# Nanobody variants against a Bacillaceae FeS cluster biogenesis domain-containing protein

The target is an FeS cluster biogenesis domain-containing protein from Bacillaceae.

Target sequence: MKIEIRDAALEELSKIQFSNSEGIRILAEFVGTCSIATDIQLQIEEKQSDDEVITESGVNFFVPEKSLESLPSIIFLDFKPGFGYKISSAEETFGYNFKLKPRNVK

Starting nanobody, numbered sequentially along the chain: QVQLQESGGGLVQPGGSLRLSCAASGFTFSGYPMSWVRQAPGEGREWVSSIGKNGRKTYYADSVKGRFTIARDNVKNTLYLLMDSLKSDDTAVYYCARVSIKRGLQSWGQGTQVTVSS

Here is the predicted structure of the unmutated complex.
């Protein structure tokens, strides 16, 4: 799987101070219906043992197997001021208002 | 252009088996999750089964779980549905589809008729 980060998104991500074990978890769960087939969430988390790790432009993405299986092989990450992150493939835009959820506080 | 061609349907008796195939072209088949859906006469489309792009995660509607098996061959660009223990309620036109994350299922073929009749 490949994640292509557009300049606007890379600029926004550069504002985040990740710890050594942190990255962005991509959650995409296929629900198997004709309508909203996948709920995509972006979350700052630590790496888990089952994650596929994708490093692009110095940013770590953690993709669980369920998410990896449910997403196209190539996705694009962009940022739209006033809306949030945009996620798309070559064939479709998944949305324009994805939020990067902050790391969980305990 | 995305092209999907279903085959392997036919007339079978209850309890019988069929293997459906879907030949894919016009896109990188191995890069996309795929699904089977069906439509009985006078009904809306019903999701049947889905498979992840690498074939390691499979999903089934409760109505077919344990009787149907979805599989894919990413070398031959072909999606399969192995149907066992067929019932009259399984009578429908079966379509393969490429999964769309935002809009559900997109790009399907002409379908293949499955008729389960005594």
């Amino acid at each position: 799987m490949k994640i292509e980060i557009r300049d606007a998104a890379l600029e926004e991500l550069s504002k985040i101070q990740f710890s050594n074990s942190e990255g962005i978890r991509i959650l995409a769960e296929f629900v198997g219906t004709c309508s909203i087939a996948t709920d995509i969430q972006l979350q700052i988390e630590e790496k888990q043992s089952d994650d596929e790790v994708i490093t692009e432009s110095g940013v770590n993405f953690f993709v669980p197997e369920k998410s990896l299986e449910s997403l196209p092989s190539i996705i694009f990450l962009d940022f739209k001021p006033g809306f949030g992150y945009k996620i798309s493939s070559a064939e479709e835009t998944f949305g324009y208002n994805f939020k990067l959820k902050p790391r969980n506080v305990k | 252009q995305v092209q999907l061609q279903e085959s392997g349907g036919g007339l079978v008796q209850p309890g019988g088996s069929l293997r459906l195939s879907c030949a894919a072209s016009g896109f990188t088949f191995s890069g996309y999750p795929m699904s089977w859906v069906r439509q009985a006469p006078g009904e809306g489309r019903e999701w049947v089964s889905s498979i992840g792009k690498n074939g390691r995660k499979t999903y089934y509607a409760d109505s077919v779980k344990g009787r149907f098996t979805i599989a894919r061959d990413n070398v031959k660009n072909t999606l399969y549905l192995l149907m066992d223990s067929l019932k009259s309620d399984d009578t429908a036109v079966y379509y393969c589809a490429r999964v769309s994350i935002k809009r559900g299922l997109q790009s399907w073929g002409q379908g293949t008729q499955v008729t389960v009749s005594s």

All structures and binding effects described here come from prediction rather than measurement.

## The CDR loops and the target helix

The first variant changes nanobody Lys53 to Asn and Tyr59 to Phe, both in CDR2. Their original contacts are unknown, because the starting parent cannot be placed reliably on the target. The variant is predicted to bind worse. Its placement is also uncertain, so no contact explains the result.

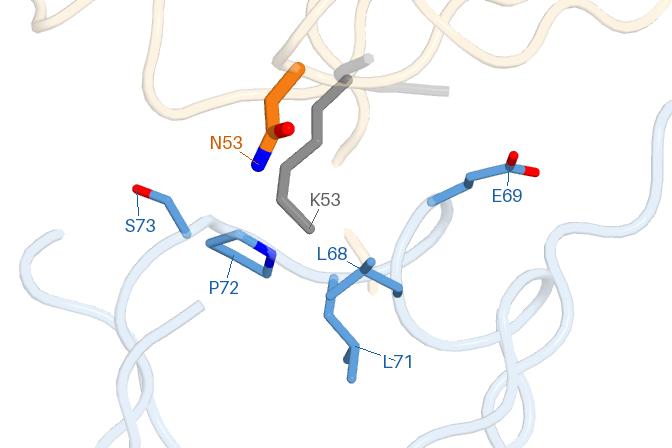
Lys53 to Asn near target Leu68, Glu69 and Leu71, with the old side chain gray, the new one orange and target residues blue. The close-ups each come from a single predicted structure, whose polar contacts are dashed; only those that persist from model to model count as bonds in the text.

In CDR1 of the same parent, Pro33, whose partners are likewise unknown, is mutated to Ile. The modelled interaction gets weaker, again without a dependable structure to interpret.

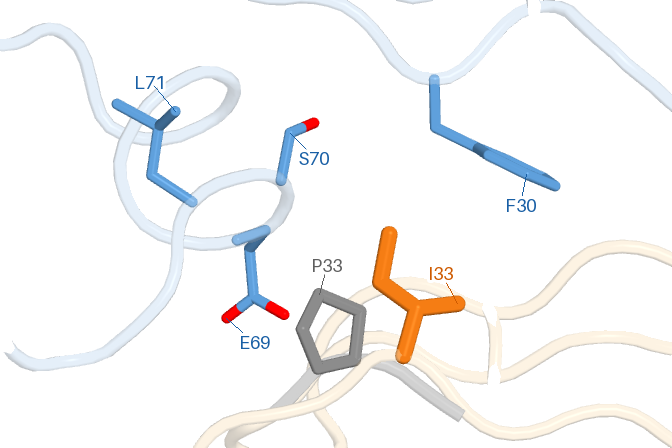
Pro33 to Ile, with target Phe30, Glu69, Ser70 and Leu71.

The next variant of the starting sequence combines Asn54 to Leu in CDR2 with Lys102 to Arg in CDR3. It is predicted to bind better and becomes the parent. A defined complex now appears: Leu54 lies against target Leu68 and Glu69 in a helix, and Arg102 against target Phe94 in a strand. Their backbones hydrogen-bond to target Glu69 and Glu92, respectively. Packing at two separate patches may settle the nanobody, although neither mutation is tested alone.

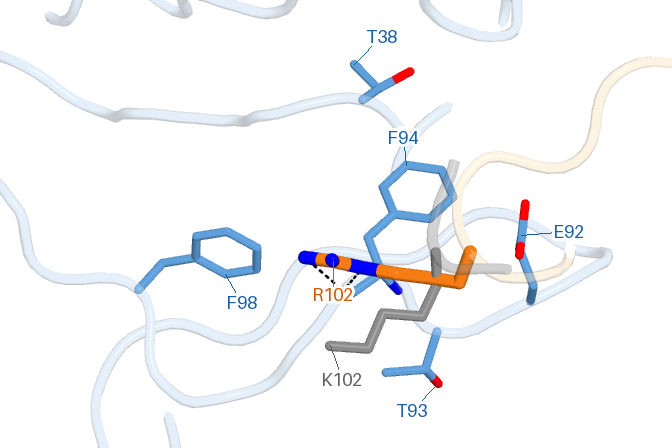
Lys102 to Arg beside target Glu92, Thr93 and Phe94.

Pro33 to Ile is tested in this parent, where the proline rests on target Ser70. By the model, the variant is less likely to bind. It no longer adopts a reliable position, leaving the cause unclear.

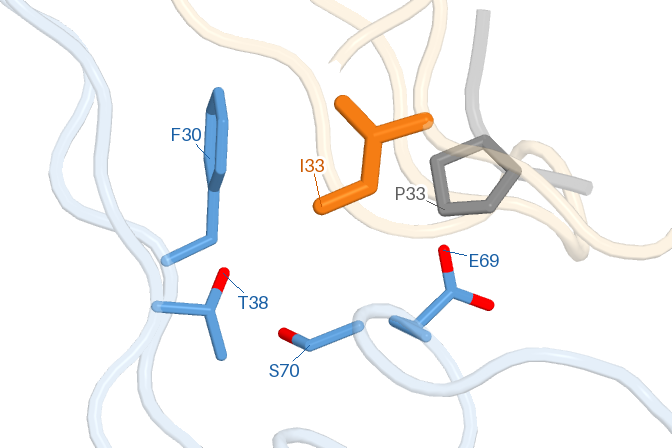
Pro33 to Ile near target Phe30, Thr38 and Ser70.

Lys57 to Tyr replaces a CDR2 residue that forms a salt bridge with target Glu65 and also contacts Glu69. The modelled interaction gets stronger, and the mutation is kept. Tyr57 hydrogen-bonds to target Glu65 and lies across Glu65, Lys66 and Glu69. Covering their aliphatic stems with a ring may be worth more than the lost charge pair.

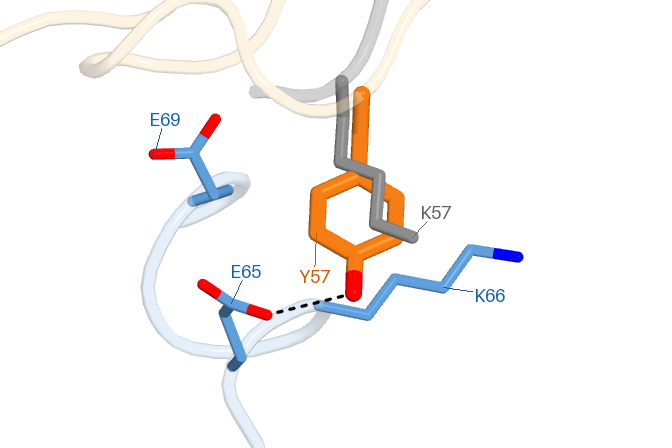
Lys57 to Tyr against target Glu65, Lys66 and Glu69.

## The surface around target Pro72 and Phe94

Two CDR1 mutations follow, Gly31 to Asp and Pro33 to Ile. In the parent, the glycine shares a backbone hydrogen bond with target Ser73, and the proline touches target Ser70. This variant is expected to be a stronger binder, and both mutations carry forward. Asp31 meets target Pro72 and hydrogen-bonds to the side chain and backbone of Ser73, while Ile33 touches target Phe30 and Ser70. Since Ile33 alone was unfavorable in earlier parents, Asp31 may supply the gain, or isoleucine may suit only this newer background.

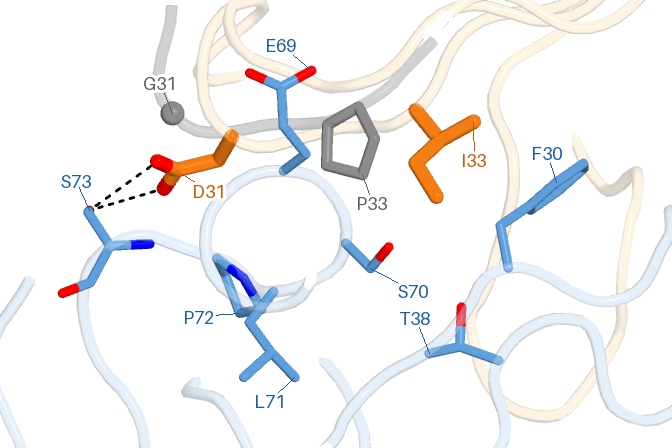
Gly31 to Asp and Pro33 to Ile, with target Phe30, Ser70, Pro72 and Ser73.

Lys53 to Met is then combined with Ser100 to Asn and Ile101 to Pro in CDR3. Lys53 hydrogen-bonds to the target backbone at Leu68 and Leu71, Ser100 bonds to target Glu92, and Ile101 leans on target Thr38 and Phe94. The variant is predicted to bind far better and becomes the parent. Met53 spans target Glu69 through Pro72 and reaches Phe94, while Asn100 retains the bond to target Glu92. Pro101 sits against target Glu92 and Phe94, making backbone bonds to Ala37 and Thr38. Nanobody Thr28 and Tyr32 also gain hydrogen bonds to target Glu91 and Glu92, respectively. Nonpolar packing around target Phe94 plausibly contributes, though this comparison cannot divide the credit.

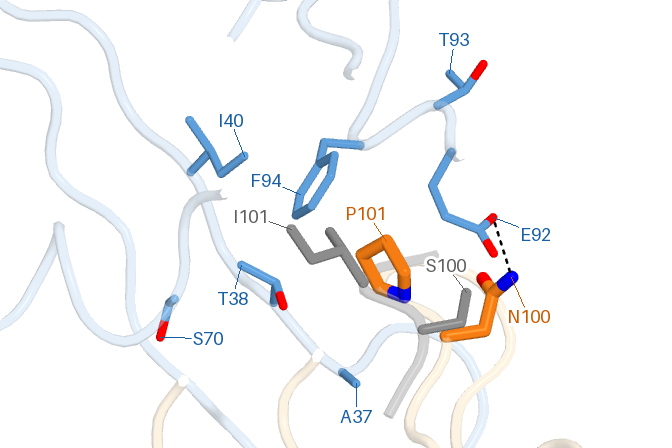
Ile101 to Pro and Ser100 to Asn among target Ala37, Thr38, Glu92 and Phe94.

Another variant carries Asp31 to Pro, Gly52 to Gln and Pro101 to Ala. Asp31 bonds to target Ser73, Gly52 only grazes target Glu69, and Pro101 contacts target Glu92 and Phe94. The modelled interaction gets much weaker, and no trustworthy complex emerges. Lost hydrogen bonds, crowding at position 52 or a more flexible CDR3 could each be responsible.

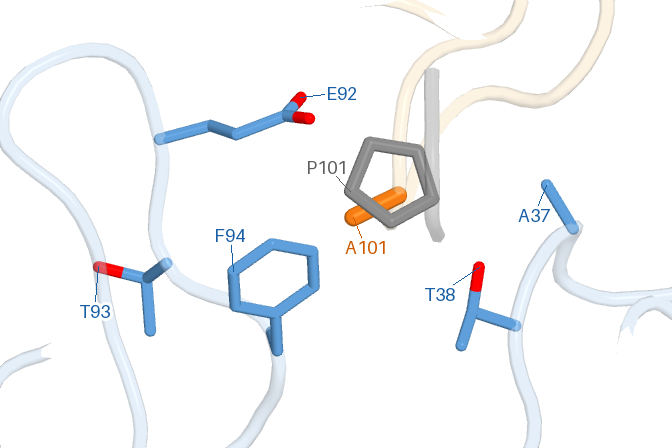
Pro101 to Ala near target Ala37, Thr38, Glu92 and Phe94.

## The CDR3 edge and the acidic patches

Gly55 to Ser, Tyr57 to Phe and Gly104 to Phe are made together. The glycines form backbone hydrogen bonds with target Glu69 and Ser35, respectively, and Tyr57 covers target Lys66 and Glu69. A much weaker binder is expected. Ser55 and Phe57 preserve the helix contacts, but Phe104 loses the backbone bond and finds no stable partner. This suggests that bulk at position 104 disturbs pairing with the target loop.

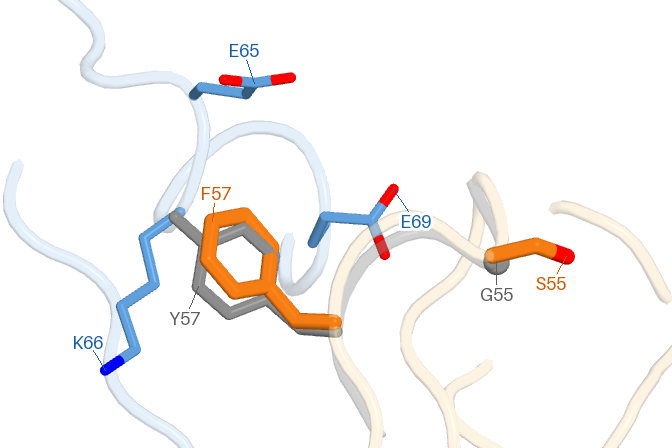
Tyr57 to Phe and Gly55 to Ser beside target Glu65, Lys66 and Glu69.

Arg102 to Thr shortens a side chain that stretches along target Thr93, Phe94 and Tyr96. The variant is predicted to bind worse. Thr102 reaches only target Phe94, and nanobody Leu105 lets go of target Thr33. A short, branched residue probably cannot cover this aromatic surface.

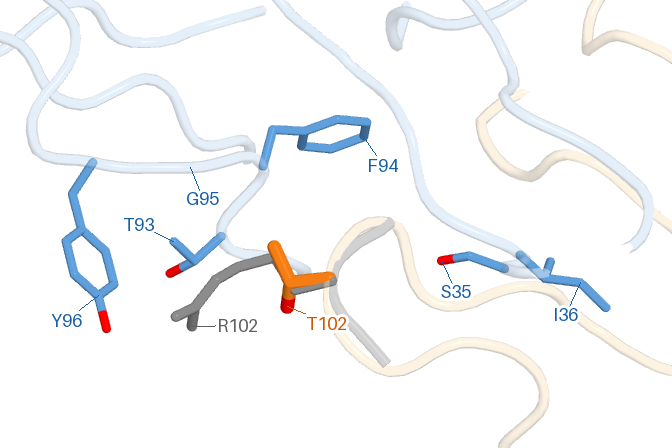
Arg102 to Thr, with target Thr93, Phe94 and Tyr96.

Tyr32 to Glu is paired with Arg103 to Pro. The tyrosine both touches and hydrogen-bonds to target Glu91 and Glu92, whereas the arginine merely brushes target Cys34 and Ser35. Binding is far less likely, by the model, and the nanobody's position becomes uncertain. Repulsion between glutamates is a plausible cause, as is a backbone constrained by proline.

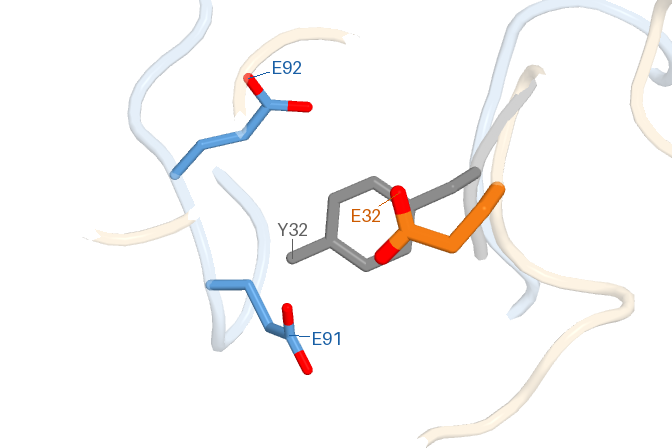
Tyr32 to Glu near target Glu91 and Glu92.

The next combination is Tyr32 to Phe, Arg56 to Ile and Tyr57 to Glu. In the parent, Tyr32 bonds to the same target glutamates, Arg56 forms a salt bridge with target Glu65, and Tyr57 rests on target Lys66 and Glu69. This variant is predicted to bind much worse. All three new residues still touch the target, but the hydroxyl's bonds and the salt bridge disappear, along with CDR3 backbone bonds to target Thr33 and Ser35. Removing polar partners while adding negative charge probably suits this acidic surface poorly.

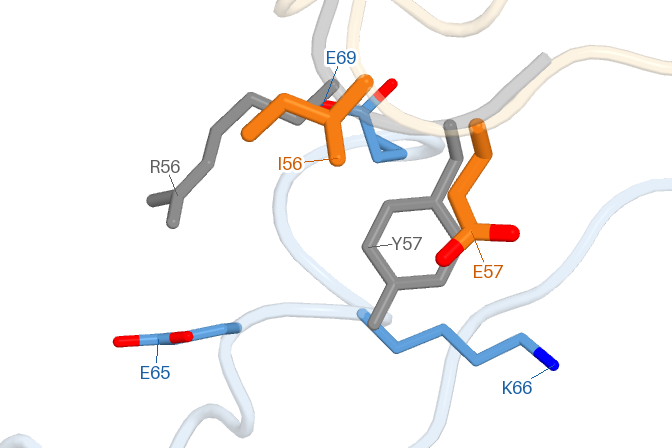
Tyr57 to Glu and Arg56 to Ile against target Glu65, Lys66 and Glu69.

Ser50 to Met enlarges a CDR2 residue that abuts target Phe30. The modelled interaction gets weaker. Met50 additionally reaches target Ile36, but CDR3 loses backbone bonds to target Ser35 and Ala37 while gaining one to Ile36. The extra bulk appears to shift the neighboring loop.

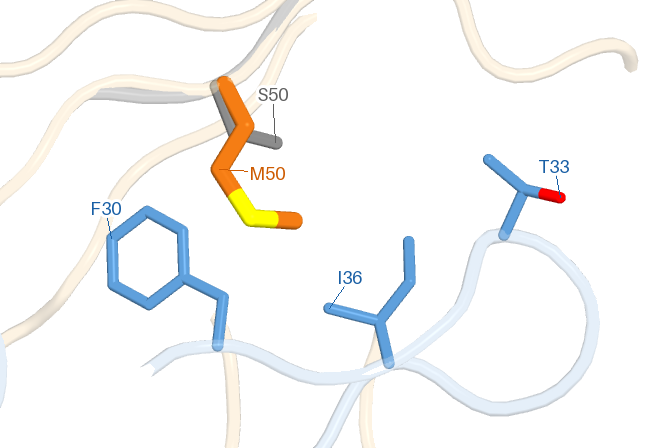
Ser50 to Met among target Phe30, Thr33 and Ile36.

Tyr32 to Val and Arg103 to Lys alter the partner of target Glu91 and Glu92 and the residue skimming target Cys34 and Ser35. The variant is expected to be a weaker binder. Lys103 remains as peripheral as arginine, while Val32 makes no lasting contact, so losing the tyrosine is the likelier cause.

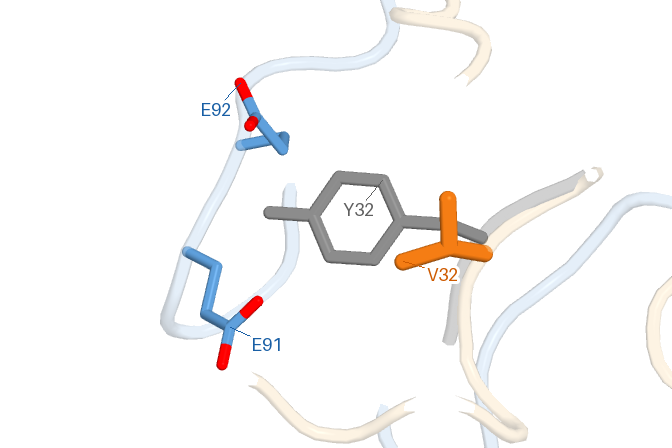
Tyr32 to Val, with target Glu91 and Glu92.

## Side chains along the helix and neighboring patches

Asp31 to Thr accompanies Leu54 to Ile. The aspartate bonds to target Ser73, and the leucine lies on target Leu68 and Glu69. The modelled interaction becomes far weaker. Ile54 keeps leucine's contacts, but Thr31 touches target Pro72 and Glu91 without bonding to Ser73, and nanobody Thr28 and Tyr32 lose their bonds to target Glu91. Disruption of this CDR1 network seems the main cost, although an effect of Ile54 cannot be excluded.

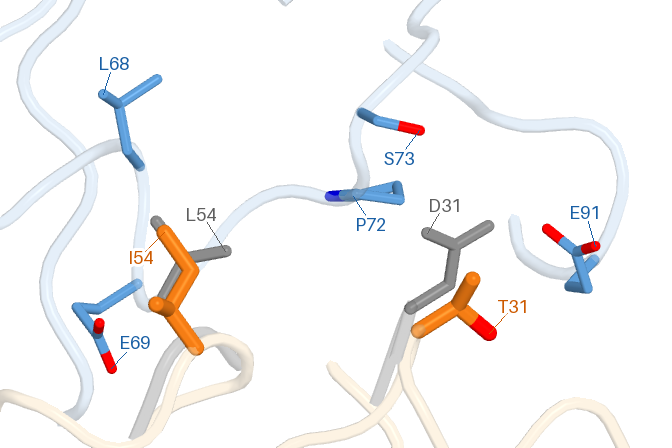
Asp31 to Thr and Leu54 to Ile near target Leu68, Glu69, Pro72, Ser73 and Glu91.

Arg56 to Lys and Arg102 to Met replace the salt-bridge partner of target Glu65 and the side chain covering target Thr93, Phe94 and Tyr96. Predicted binding is about the same, and the parent is retained. Lys56 preserves the salt bridge, while Met102 covers the same stretch plus target Gly95. Alongside the threonine result, this suggests that reach matters more than charge at position 102.

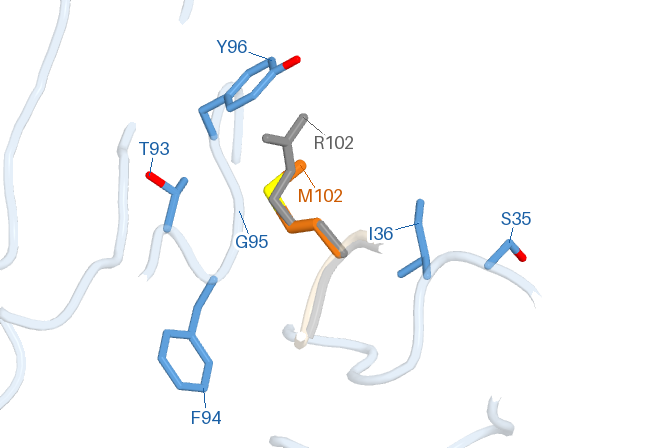
Arg102 to Met along target Thr93, Phe94, Gly95 and Tyr96.

Met53 to Lys changes the residue spanning target Glu69 through Pro72 and Phe94. The variant is predicted to bind far worse and cannot be placed reliably. This single mutation shows that methionine matters in this parent, probably because a charge is poorly accommodated beside target Phe94. Earlier parents formed defined complexes with Lys53, so the penalty may depend on the surrounding loops.

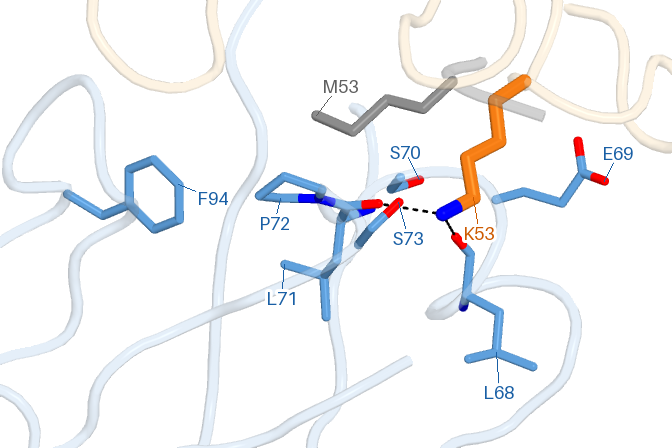
Met53 to Lys among target Glu69, Ser70, Leu71, Pro72 and Phe94.

## The interface as a whole

The best design, predicted to bind far better than the start, carries Asp31, Ile33, Met53, Leu54, Tyr57, Asn100, Pro101 and Arg102.

Final sequence: QVQLQESGGGLVQPGGSLRLSCAASGFTFSDYIMSWVRQAPGEGREWVSSIGMLGRYTYYADSVKGRFTIARDNVKNTLYLLMDSLKSDDTAVYYCARVNPRRGLQSWGQGTQVTVSS

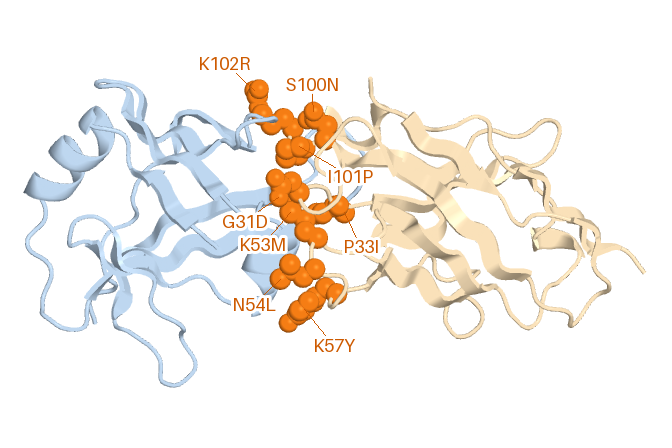
The final complex, with the target pale blue, the nanobody pale orange and side chains that differ from the start as orange spheres.

The predictions favor nonpolar packing bordered by polar partners for the target's glutamates. Single mutations give the clearest support to methionine at nanobody position 53, tyrosine at 57 over the helix, and a long side chain at 102 along target Phe94 and Tyr96. Less directly, combined mutations favor Asp31 against target Ser73, Tyr32 against target Glu91 and Glu92, a positive residue at 56 for target Glu65, and packing by Leu54 and Pro101.

Small residues are preferred at nanobody position 50 and probably 104, apparently preserving CDR3's backbone pairing with target Thr33 through Thr38. The predictions disfavor lysine at 53, threonine at 102 and, with less certainty, acidic residues at 32 or 57, which face the target's own negative charges.